The target is a PE domain-containing protein from Actinoplanes.

Target sequence: MTGFTVDPERLSASGAALQSVASRLSSELASFQSELAGFGAPWGSDDIGSLIGAAHGEVSSWAFECYQDALDEMASAGADVVDISAQYTEVDENVSRRFRGLLTKLGD

Starting minibinder sequence: SDDDEEDEKIEKFIDAYRRLISLAREIKDTVPEVFGDDDESVNKIKAVLKMLAKLEAILELRLDGGGDDDEILEALDRFDSEFREARKSR

Computed backbone of the complex, before any changes:
Amino acid sequence: MTGFTVDPERLSASGAALQSVASRLSSELASFQSELAGFGAPWGSDDIGSLIGAAHGEVSSWAFECYQDALDEMASAGADVVDISAQYTEVDENVSRRFRGLLTKLGD
Amino acid sequence: SDDDEEDEKIEKFIDAYRRLISLAREIKDTVPEVFGDDDESVNKIKAVLKMLAKLEAILELRLDGGGDDDEILEALDRFDSEFREARKSR
Repeated sequence: MTGFTVDPERLSASGAALQSVASRLSSELASFQSELAGFGAPWGSDDIGSLIGAAHGEVSSWAFECYQDALDEMASAGADVVDISAQYTEVDENVSRRFRGLLTKLGD
Repeated sequence: SDDDEEDEKIEKFIDAYRRLISLAREIKDTVPEVFGDDDESVNKIKAVLKMLAKLEAILELRLDGGGDDDEILEALDRFDSEFREARKSR
């Protein structure tokens, strides 16, 4: 079976980029949450306004939770990809070393 | 005067909601590239996106001179029903 060639540096860079995106979006989410809170209750304080406010409270709270959970998952995946790339580098070196040793034996 | 100021606040809030929806789309588009289309986080984001879009539409009705109260109340009733169903599937 022909081996699949992996470029560990490109894999590692992809993992780090995913972590960076997750970190940036998490910061944007936190800033956005503060911005929304700063608006107060623009829908008004009458009966309909109060119902809109309750709906906003529920959906925005759920949105922030869901977005942060997804971004945490992205960050973990990025870290895992970086870890995998390091293991690939280690395996590549071990395979190269074994081939070099084998070629030495056969050349004798 | 008070009406103009209130309309401006609602407009800015709606713009903020559109940015929240855009952030959801960026997350939703990134996660399947990493985890696949069946990811639980992707499904949650899709559900949240639907509910955010519905609330945005309700805010737009409110902005258009308060809209028809019956129309807003009907939209809120559907929102509540769908929100509870979406949270249950979680």

All structures and binding effects described here were computed with a model, and none was measured.

The E6V/Y17E mutant ranked lower than the starting design, which remained the parent sequence. In the binder's first helix, Y17 had lain against target L36 and H56 and hydrogen-bonded to H56. Glutamate kept the hydrogen bond but lost the packing, while position 6 only grazed the target around P42 with either side chain. Replacing an aromatic ring with a charge beside a nonpolar surface is the likelier cause, although the mutations were not tested separately.

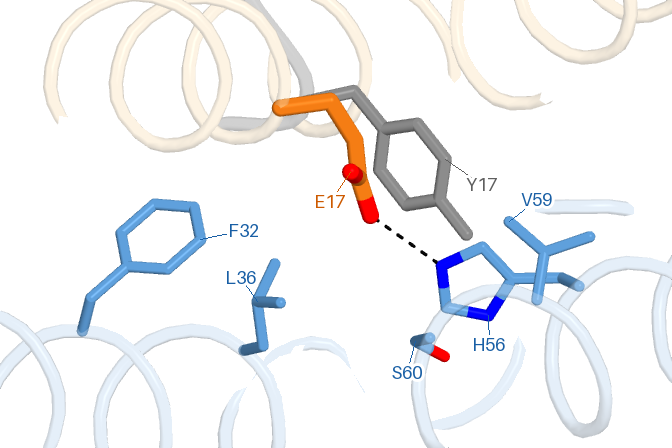
Binder Y17E near target L36 and H56, with the old side chain in gray, the new one in orange and target residues in blue. Here and below, any dashes link polar atoms that lie close in one sampled model; the discussion ignores those that don't recur across predictions.

F83L, in the binder's third helix, was predicted to be neutral and was not kept. Leucine touched target E58, V59 and W62 just as phenylalanine had, so a smaller hydrophobic side chain apparently covered this patch adequately.

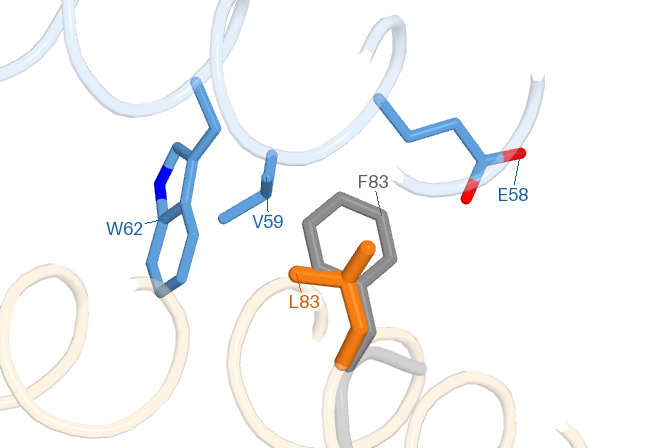
Binder F83L with target E58, V59 and W62.

With F83Y, predicted affinity again stayed about level, and the parent sequence stood. Tyrosine hydrogen-bonded to both the side chain and backbone of target E58 and still met W62, but lost V59. New hydrogen bonds may do little more than replace those the same groups made with water.

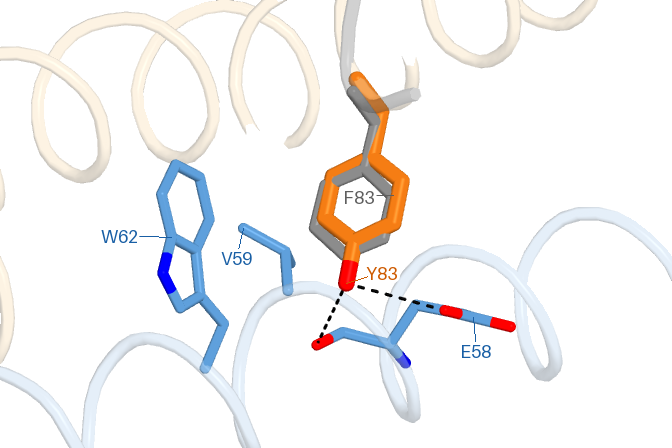
Binder F83Y beside target E58, V59 and W62.

E26D made no appreciable difference to the ranking and was dropped. Binder E26, in the first helix, had formed a salt bridge with target R24 and rested against L25. The shorter aspartate made no lasting contact, which suggests that the bridge contributed little.

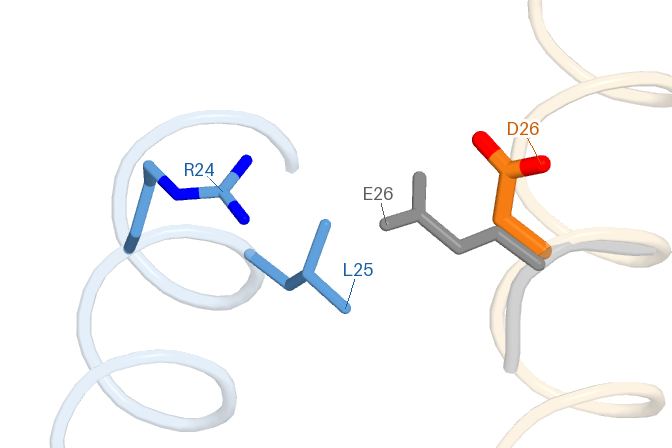
Binder E26D with target R24 and L25.

The third-helix mutant L76F/R87Q ranked alongside the parent sequence and did not replace it. Phenylalanine at 76 met the same target residues as leucine, L51 and I52, so the larger ring found no new partner. Glutamine at 87 gave up the arginine's contact with target W62, at no evident net cost.

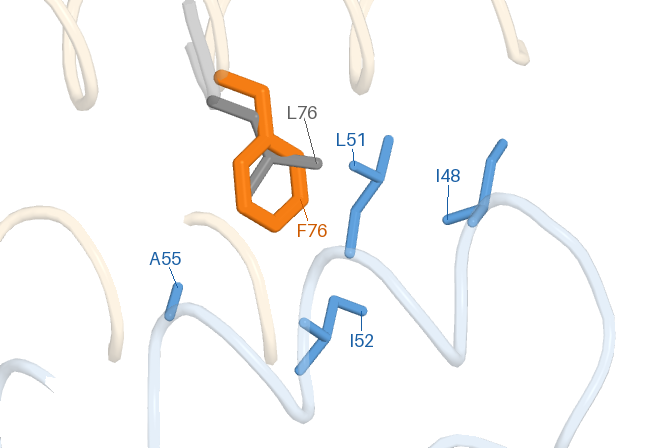
Binder L76F among target I48, L51, I52 and A55.

For I10T, the modelled interface was essentially unchanged, so isoleucine stayed. Binder I10, early in the first helix, had sat against P42 in a target loop, which the smaller, more polar threonine only brushed. That contact seemed to carry little weight.

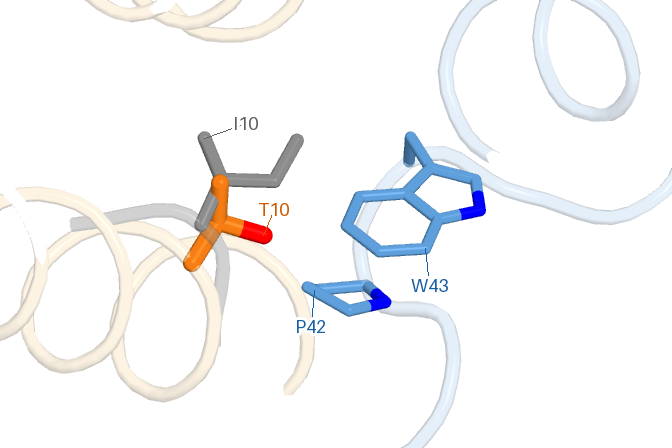
Binder I10T next to target P42 and W43.

D69L/R87V was predicted to be neutral and was set aside. In the binder's third helix, leucine at 69 made less contact with target I48 than aspartate had, while valine at 87 preserved the contact with target W62. Making these positions greasier brought no apparent benefit, perhaps because neither gained a partner.

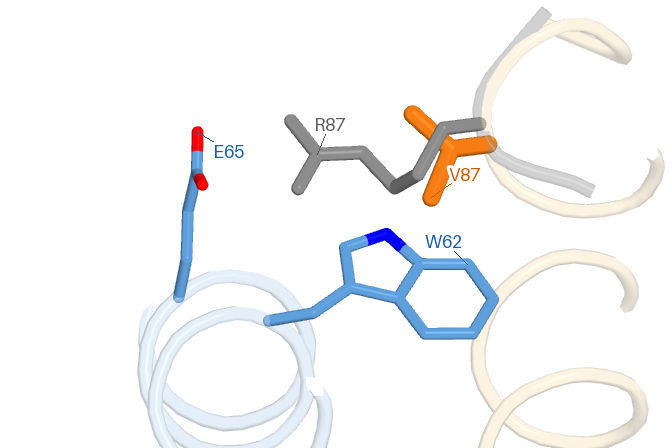
Binder R87V with target W62 and E65.

R19F left predicted affinity about where it was and was not adopted. Binder R19, in the first helix, had lain along target F32 and formed a salt bridge with E35. Phenylalanine retained only F32, so either the bridge mattered little or the ring compensated. Binder Y17 also lost target L36 here, so that contact alone probably did not explain the E6V/Y17E result.

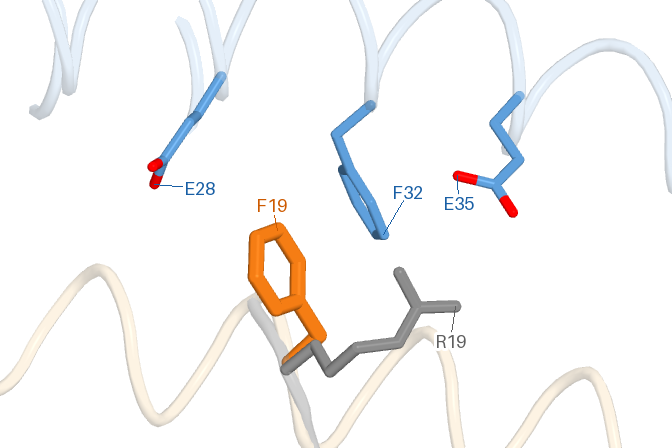
Binder R19F near target E28, F32 and E35.

Predicted affinity fell with I27E, and the parent sequence was retained. In the binder's first helix, I27 had nestled against target Y67 and L71, whereas glutamate reached only L71. Nearby, binder L23 lost target L29, and binder E26 lost target R24 and L25. A carboxylate is costly to strip of water, and it probably unsettled this hydrophobic stretch.

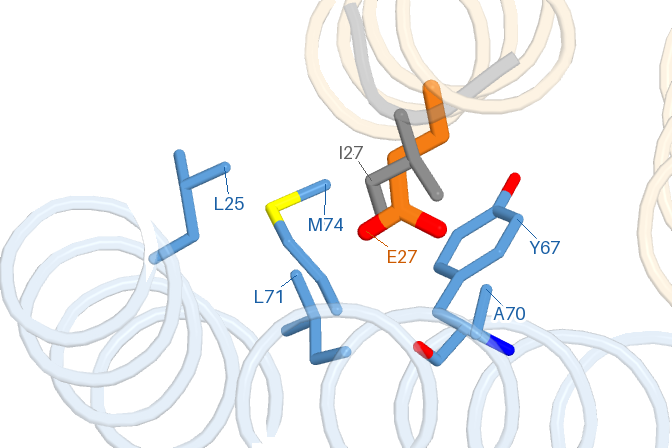
Binder I27E among target L25, Y67, A70, L71 and M74.

The modelled interface deteriorated with L20G/M51A, which was discarded. Binder L20, in the first helix, had contacted target F32, F64 and Y67, with a backbone-mediated hydrogen bond to Y67. Glycine left only faint contact with F32 and Y67. In the second helix, binder M51 had merely skimmed target V59 and W62, and alanine settled against V59. The emptied aromatic pocket and glycine's poor helix propensity were the likelier causes, though neither mutation was isolated.

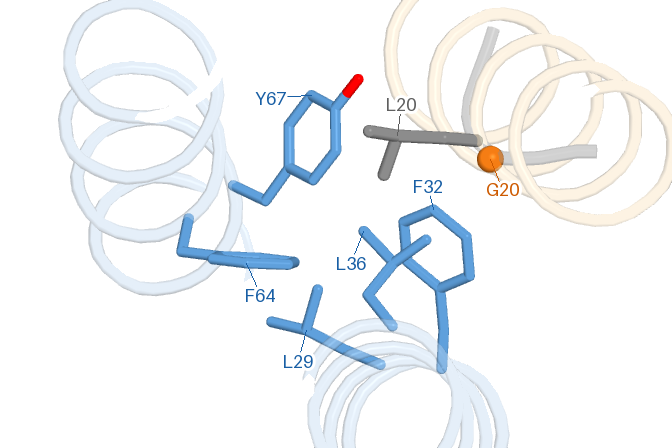
Binder L20G with target L29, F32, L36, F64 and Y67.

F35Q/I58L ranked about the same as the parent sequence and was not carried forward. Binder F35, at the end of the first helix, had covered target E73, M74 and A77, while glutamine touched only E73. In the second helix, leucine at 58 met target I52 as isoleucine had. The ring at 35 looked dispensable, unless the other mutation masked its loss.

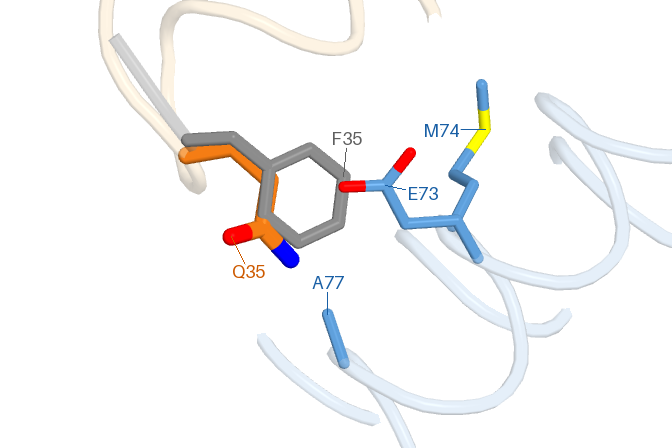
Binder F35Q beside target E73, M74 and A77.

R19H was not expected to alter affinity appreciably, and arginine was kept. Histidine lost the salt bridge to target E35 and hardly reached F32. With no large ring contact to compensate, this suggested that neither interaction was essential.

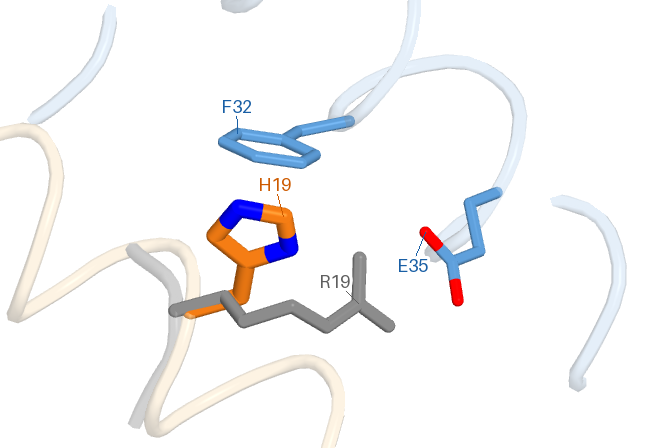
Binder R19H with target F32 and E35.

V48A was predicted to be beneficial and became the new parent sequence. In the binder's second helix, valine had contacted target W62, A63 and C66, and alanine exchanged C66 for Y67. The first helix's contacts shifted too: binder L23, I27 and V34 gained target E28, L25 and M74 respectively, while binder L20 lost target Y67 and binder L23 lost target L25. Alanine favors helices more than the branched valine does, and its smaller size may have let the binder seat more comfortably.

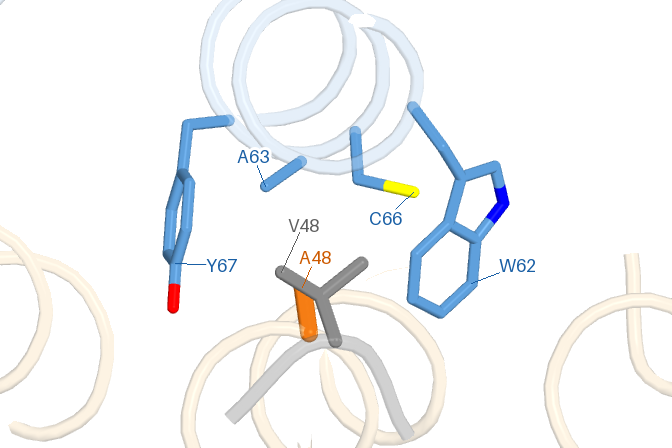
Binder V48A among target W62, A63, C66 and Y67.

On the V48A background, R19K had a neutral predicted effect and was not retained. Lysine stayed against target F32 but, despite its positive charge, did not reproduce the salt bridge to E35. This agreed with the tolerance already seen at binder position 19.

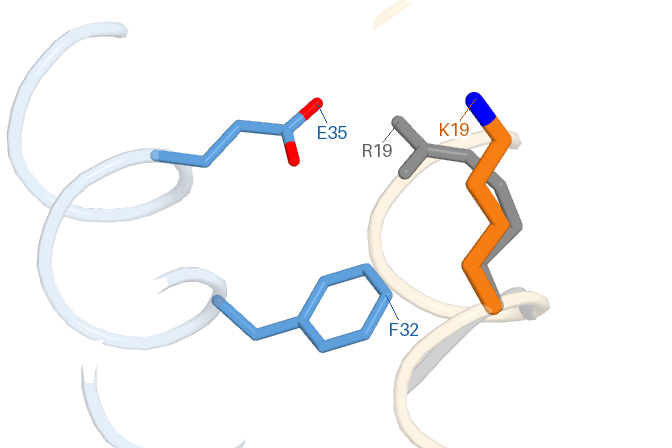
Binder R19K next to target F32 and E35.

Predicted affinity rose with I10L/F35L, and both mutations joined V48A in the parent sequence. Leucine at 10 kept the contact with target P42, and leucine at 35 kept target E73 but lost M74 and A77. Binder K9 gained contact with target F39 and a hydrogen bond to its backbone, and binder A24 gained a backbone-mediated hydrogen bond with target Y67. Meanwhile, binder A16 lost target F39 and binder Y17 lost target H56. These trades did not clearly explain the gain, and neither mutation could be credited alone.

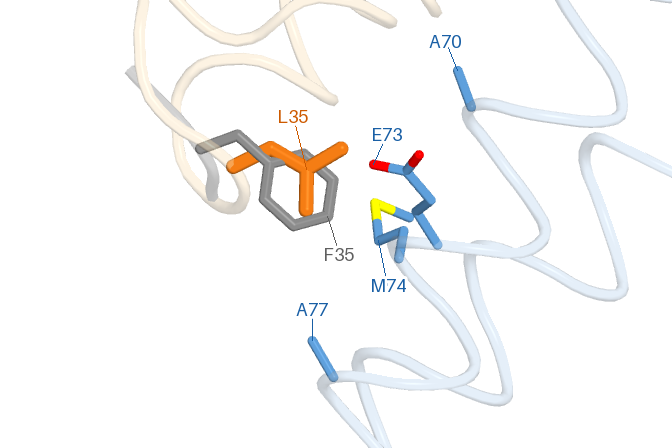
Binder F35L with target A70, E73, M74 and A77.

T30L ranked level with this parent sequence and was left out. Threonine and leucine at this first-helix position both touched target M74, while neighboring binder V31 lost target A70. The extra hydrophobic bulk reached no new partner, which may be why it added nothing.

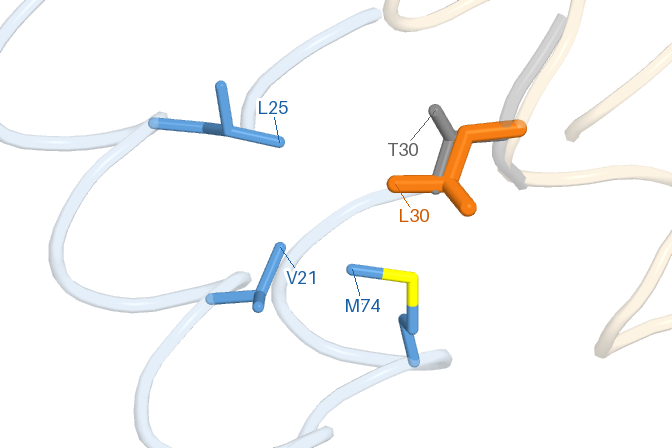
Binder T30L near target V21, L25 and M74.

The best design overall was I10L/F35L/V48A, which ranked far higher than the starting design and had a confidently predicted interface.

Final sequence: SDDDEEDEKLEKFIDAYRRLISLAREIKDTVPEVLGDDDESVNKIKAALKMLAKLEAILELRLDGGGDDDEILEALDRFDSEFREARKSR

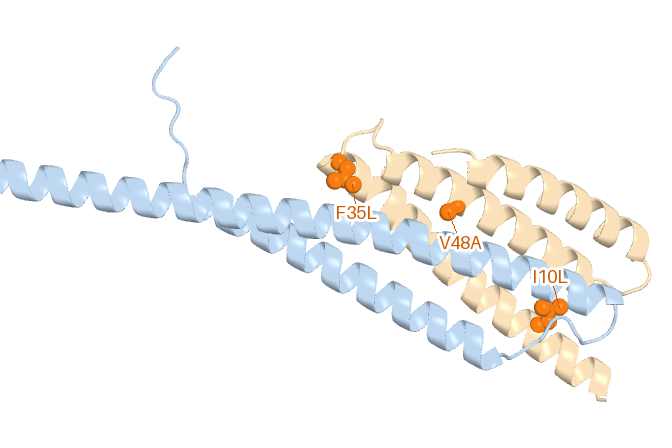
The whole final complex, with the target in pale blue, the binder in pale orange and side chains that differ from the start as orange spheres.

For this target, the predictions favored a broad hydrophobic face spread over three binder helices. In the first, the best-supported requirements were a nonpolar side chain at 27, against target L25, Y67 and L71, and, from paired mutations only, leucine at 20 against target F32 and F64 and an aromatic at 17 beside target L36. In the second, position 48 was better small, with alanine preferred over valine against target W62, A63 and Y67. Leucines at binder positions 10 and 35 were favored as a pair.

The remaining modelled interface included binder F13 against target L36, F39, P42 and W43, binder I45, L52, L55 and F79 along the target helix from A55 to A70, and binder R62 salt-bridged to target D46. None of these was mutated, so their importance was untested. Binder position 83 accepted phenylalanine, leucine or tyrosine beside target W62, and positions 19, 26, 30 and 87 tolerated the substitutions tried.

The predictions argued against glutamate on the hydrophobic face, at binder position 27 and probably 17, and against hollowing out position 20 with glycine. They gave little reward for the salt bridges from binder positions 19 and 26, extra hydrogen bonds to target E58, or added bulk that reached no new target surface.